Mutating a nanobody against an SCP2 domain protein

The target is an SCP2 sterol-binding domain-containing protein from Glycomycetaceae.

Target sequence: MATVAECRQILEKMVGSADSKVEKYEGLKDFKRSLVCDITDLGVSFRGVIDDGRFSNLDEGDDPDAEVRMSIASDDLVKVKKKELSPAKALLTGKVKIKASVKDLNRLRKALKVD

Starting nanobody, numbered sequentially rather than by an antibody scheme: QVQLVESGGGLVQAGGSLRLSCAASGRNFIRYANGWFRQAPGKEREIVGAIYWRSGSTYYADSVRGRVTISRDYAQNTVYLQMNSLKPEDTAVYYCAALVMEYDPETGLAIIELYWGQGTQVTVSS

All structures and outcomes here are computed predictions, not measurements, and real binding may differ.

What does L99→I in the binder's CDR3 do? The mutant ranks lower than the starting design, which remains the reference. Leucine rests against target helix residues L91 and L92, while isoleucine keeps only L92. Contacts shift elsewhere too, with binder L114 losing target L92, so branching nearer the backbone may disturb the surrounding packing.

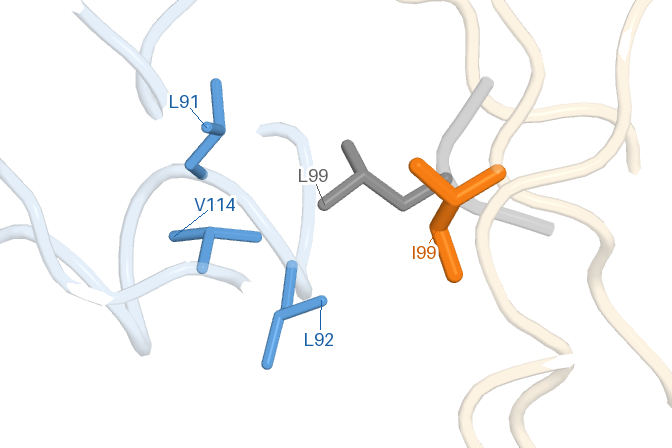
L99→I near target L91, L92 and V114, with the old side chain gray, the new one orange and target residues blue. Only one of the repeated predictions is pictured each time, with dashes for its possible hydrogen bonds; the description keeps to bonds found in a majority of the models.

How does I111→P in CDR3 fare? Predicted binding is sharply reduced. Isoleucine lies against target K99, but the mutant cannot be placed reliably. Binder residues 110 and 112 form backbone hydrogen bonds with a target strand, and a proline between them probably distorts that pairing.

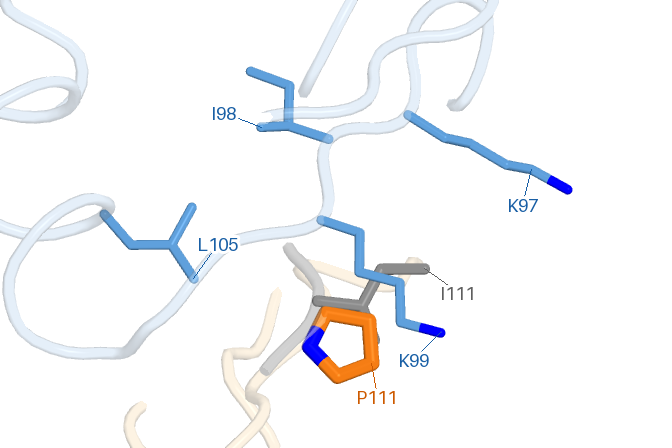
I111→P with target K97, I98, K99 and L105.

What follows from Y52→K in CDR2? Computed binding goes down. Tyrosine contacts target L92 and D115, whereas lysine retains only D115. A positive charge near that aspartate apparently cannot make up for losing a ring against the hydrophobic L92.

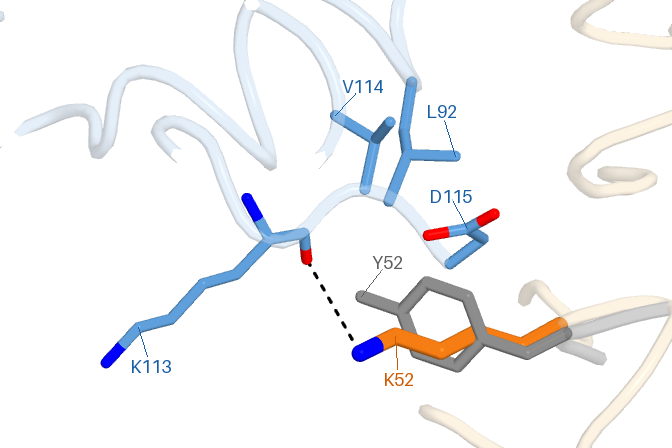
Y52→K with target L92, K113, V114 and D115.

Where does S55→R, also in CDR2, rank? It comes out about level with the reference. Like serine, arginine only grazes target D115, forming no salt bridge, while binder Y52 trades that residue for target V114. Position 55 seems peripheral.

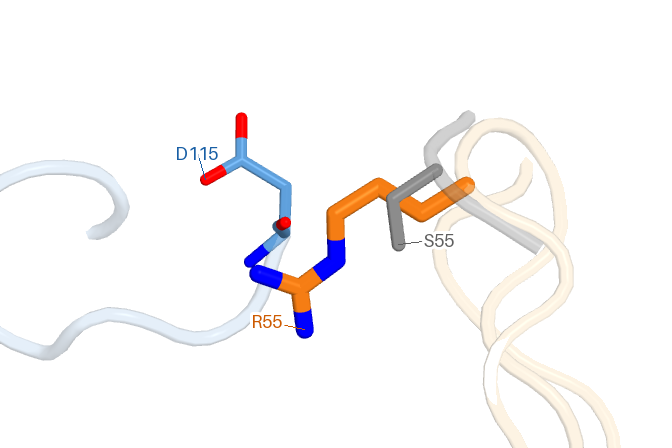
S55→R with target D115.

What happens with M101→L in CDR3? The mutant ranks worse. Methionine nestles against target helix residues V102 and L105, and with leucine the binding arrangement becomes uncertain. Both are hydrophobic, so methionine's reach and unbranched flexibility may be what matters.

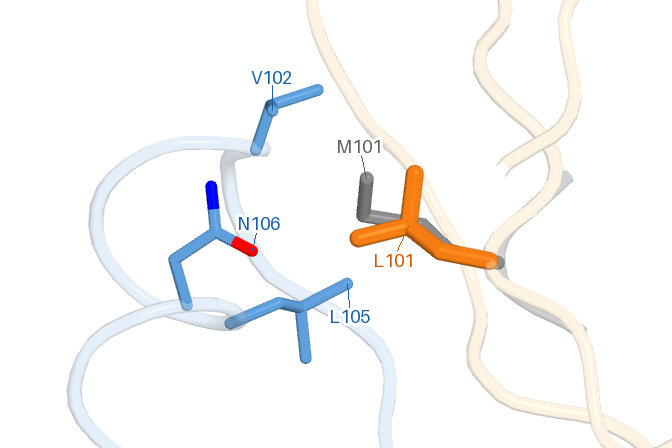
M101→L with target V102, L105 and N106.

How does the design respond to A33→F in CDR1? Predicted binding is reduced. Alanine just brushes target L92, and the mutant yields no dependable complex. There may be too little room here for an aromatic ring.

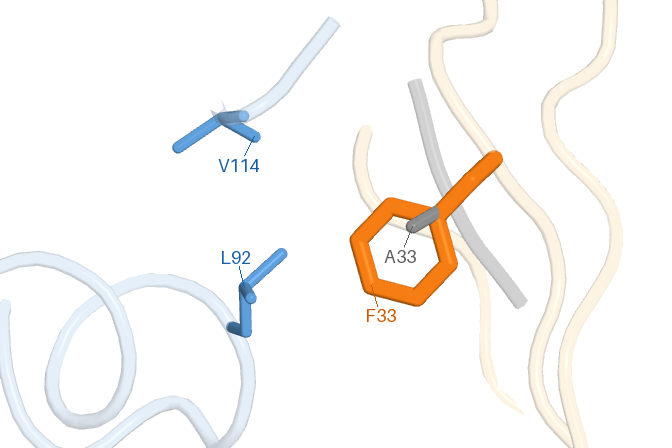
A33→F with target L92 and V114.

What is the effect of Y103→V in CDR3? Predicted binding is essentially unchanged, and the mutation is not kept. Valine sits against target V102, which tyrosine only skims. The closer contact may add little because binder M101 and A110 already cover that residue.

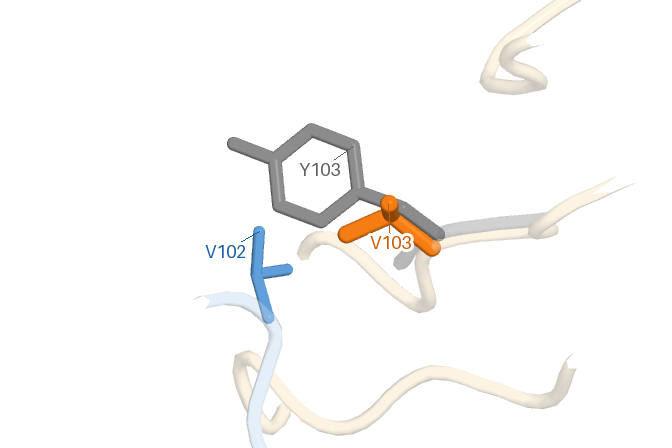
Y103→V with target V102.

What about R54→K + G108→D, in CDR2 and CDR3 respectively? The pair ranks higher and becomes the reference. Binder position 54 stays in marginal contact with target D115. The aspartate lightly touches target S101 and V102, where glycine has no consistent partner, and the salt bridge from binder E113 to target K97 disappears. These contacts do not explain the gain, and neither mutation can be credited alone.

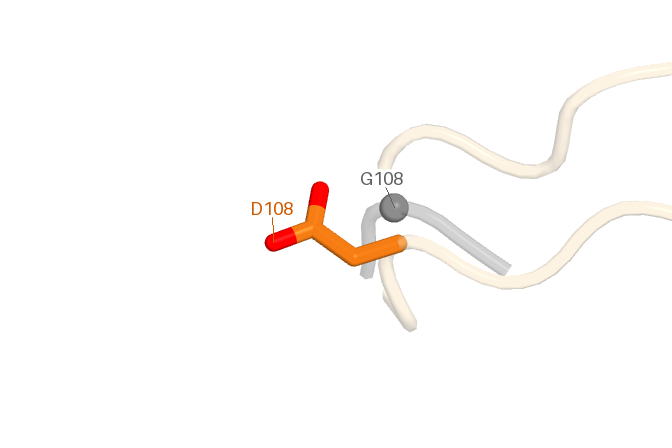
G108→D, with no target residue near enough to be drawn.

How does L109→I in CDR3 compare with this reference? Computed binding goes up, and the mutation is carried forward. In the reference, leucine only grazes target A100 and S101, whereas isoleucine settles against target K99. Beta-branched residues favor extended backbones, which may suit a position beside the target strand, and lysine's hydrocarbon stem offers a packing surface.

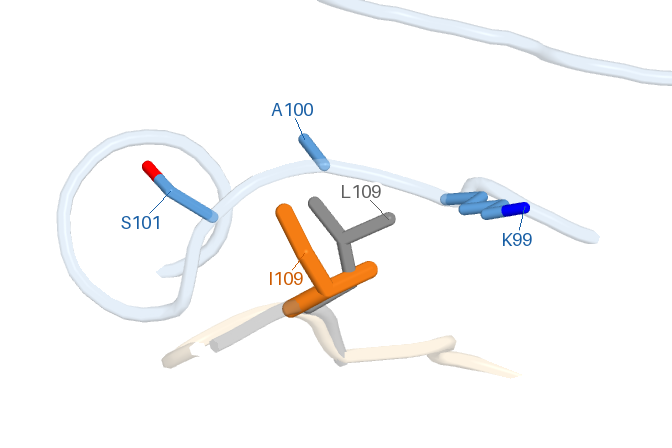
L109→I with target K99, A100 and S101.

What comes of Y59→W + L99→I, in CDR2 and CDR3? This mutant ranks far worse. Tryptophan loses tyrosine's faint contact with target K89, and isoleucine again gives up target L91. Binder E113 and L114 also lose target K97 and L92 respectively, although binder Y32 and A50 gain contacts. The earlier L99→I result makes that mutation a likely contributor, but the tryptophan's share is unclear.

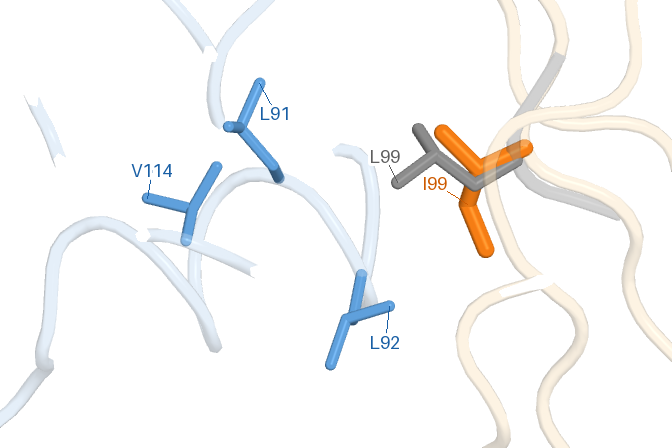
L99→I with target L91, L92 and V114.

What does I111→E in CDR3 do? Computed binding goes down steeply. Glutamate still lies against target K99 but forms no salt bridge with it, while binder E113 regains its bridge to target K97. The contacts alone do not explain the drop. Isoleucine's hydrophobic surface and preference for strands may count for more than a complementary charge.

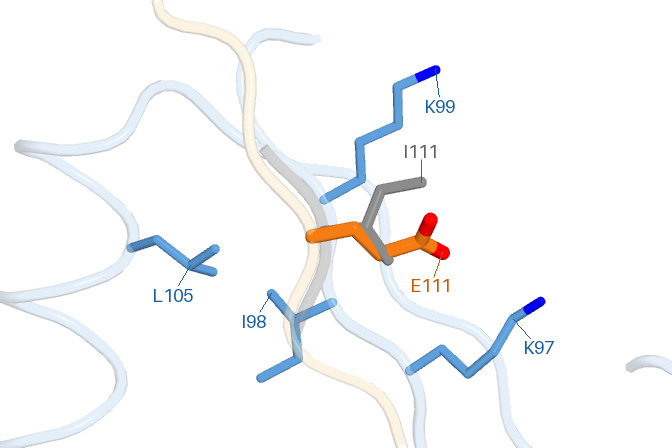
I111→E with target K97, I98, K99 and L105.

How does L114→F in CDR3 turn out? It ranks far lower. Leucine fits against target L92, T93 and G94, where a helix runs into a loop, and the mutant has no reliable placement. The larger, rigid ring may not fit this corner.

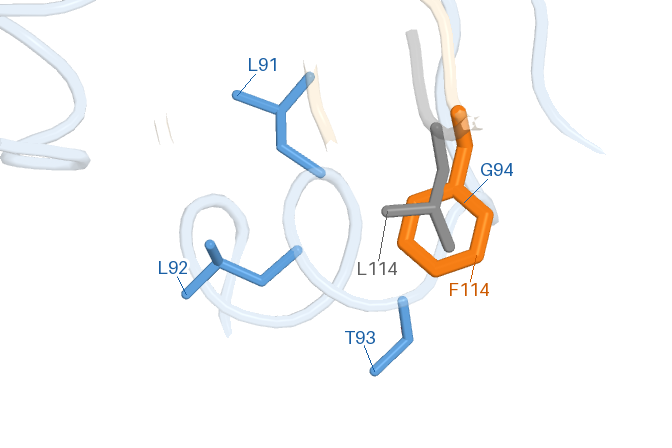
L114→F with target L91, L92, T93 and G94.

What happens when L99→I is made alone in the current reference? Predicted binding is greatly reduced. This time isoleucine keeps both target L91 and L92, and binder A50 and I109 gain contacts. Yet as in both earlier mutants carrying it, binder E113 loses target K97 and binder L114 loses target L92. That pattern suggests the cost lies in displacing nearby parts of CDR3.

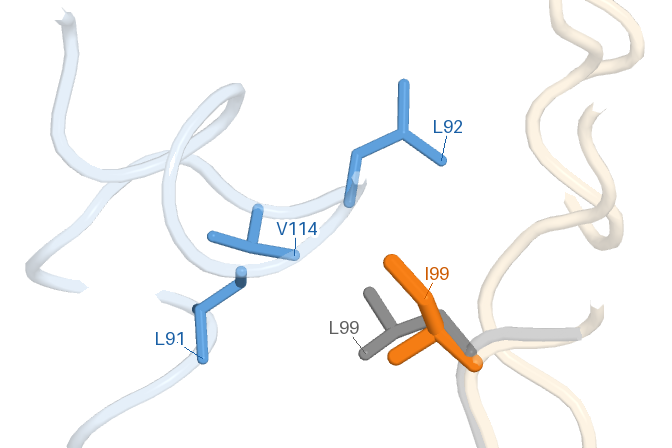
L99→I with target L91, L92 and V114.

Where does I111→R in CDR3 rank? It ranks far worse, although arginine preserves the contact with target K99. Repulsion from that lysine could contribute, but glutamate and proline also fare badly. An inference that fits all three is that this position needs a hydrophobic residue suited to a strand.

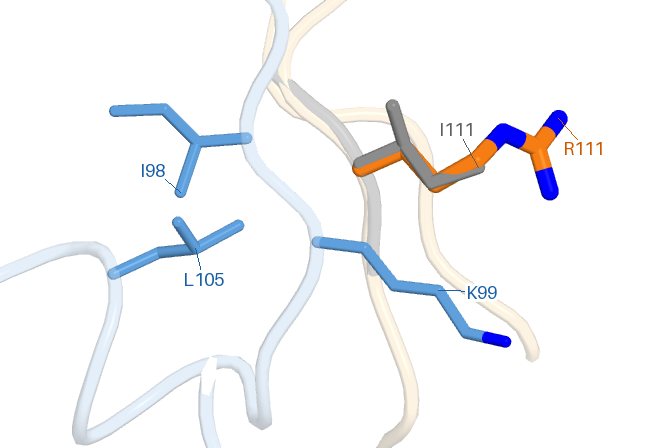
I111→R with target I98, K99 and L105.

What is the result of Y32→K in CDR1? Computed binding goes down markedly. Tyrosine hydrogen-bonds to target N106 and leans on target R109. Lysine loses both interactions and brings a positive charge close to that arginine, which probably outweighs the new contacts made by binder I109 and I111.

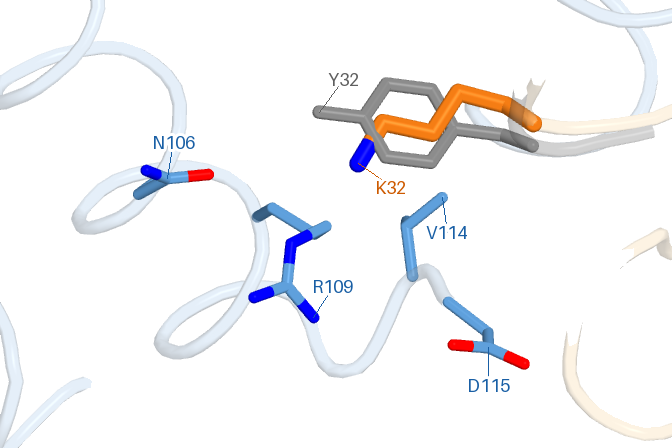
Y32→K with target N106, R109, V114 and D115.

How does A110→W in CDR3 fare? The mutant ranks much lower. Alanine pairs its backbone with target A100 and tucks against target V102, whereas tryptophan leaves the complex uncertain. Its bulk may hold the two backbones apart.

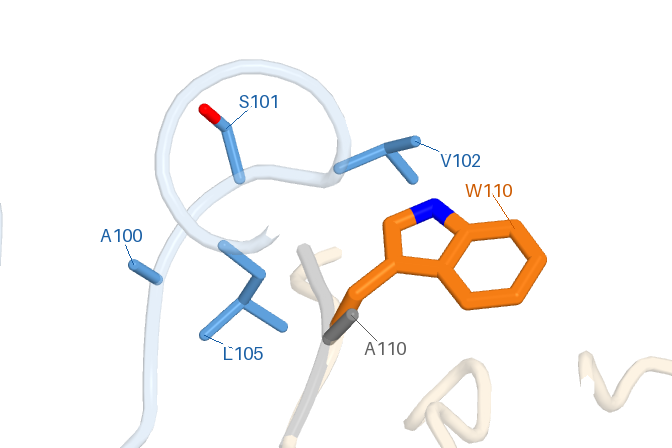
A110→W with target A100, S101, V102 and L105.

What do the CDR3 mutations A110→F + I111→E do together? Predicted binding is strongly reduced. The original residues engage target K99, A100 and V102, and no trustworthy arrangement emerges for the mutant. Phenylalanine may crowd the strand, but I111→E is already very costly alone, so the ring's effect cannot be separated.

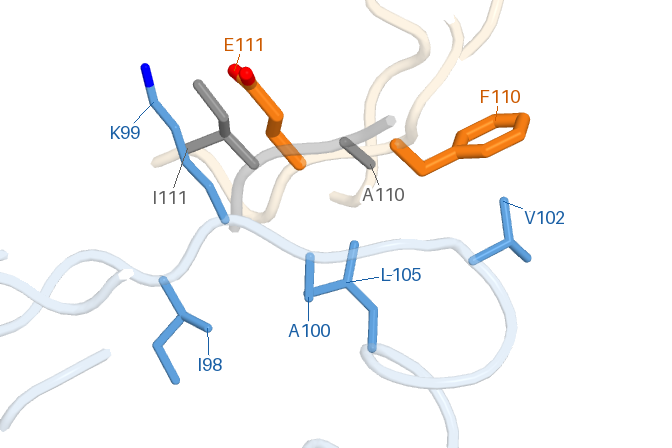
A110→F + I111→E with target I98, K99, A100, V102 and L105.

What follows from I112→L in CDR3? The mutant ranks better and becomes the reference. Leucine keeps the backbone hydrogen bond to target I98 and the contact with target L105, and also reaches target L91 and R109. Branching farther from the backbone seems to fill the space among these helix residues more fully.

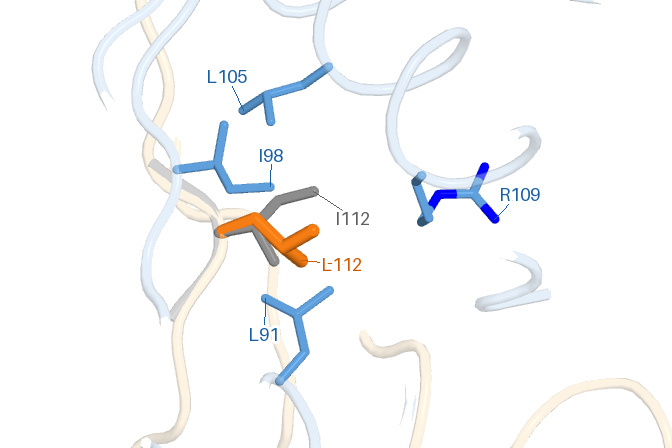
I112→L with target L91, I98, L105 and R109.

The best design overall carries R54→K + G108→D + L109→I + I112→L. It ranks far higher than the start, and its interface is predicted with confidence.

Final sequence: QVQLVESGGGLVQAGGSLRLSCAASGRNFIRYANGWFRQAPGKEREIVGAIYWKSGSTYYADSVRGRVTISRDYAQNTVYLQMNSLKPEDTAVYYCAALVMEYDPETDIAILELYWGQGTQVTVSS

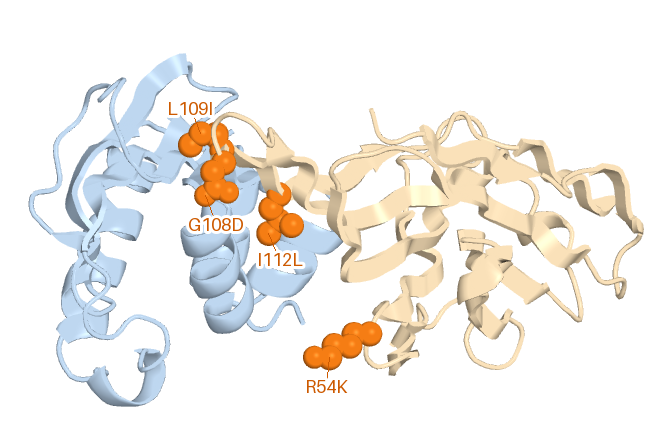
The final complex, with the target pale blue, the binder pale orange and side chains that differ from the start as orange spheres.

Against this target, the predictions favor a CDR3 that runs along the target strand, with binder D108, A110 and L112 making backbone hydrogen bonds to target V102, A100 and I98 respectively. Within that stretch they favor isoleucine at binder positions 109 and 111, both against target K99, a small residue at 110 and leucine at 112.

Around the strand, the modelled fit depends on shape as well as hydrophobicity. Binder L99, L114, Y52 and framework F37 cover the target patch from L91 to G94, and the flexible binder M101 meets target V102 and L105. Binder Y32 supplies a hydrogen bond to target N106 and a ring against target R109, while binder Y59 hydrogen-bonds to target K89. Binder positions 55 and 103 tolerate the mutations tried. The predictions disfavor proline or either charge at binder position 111, lysine at 32 or 52, large rings at 33, 110 or 114, and even the conservative swaps L99→I and M101→L.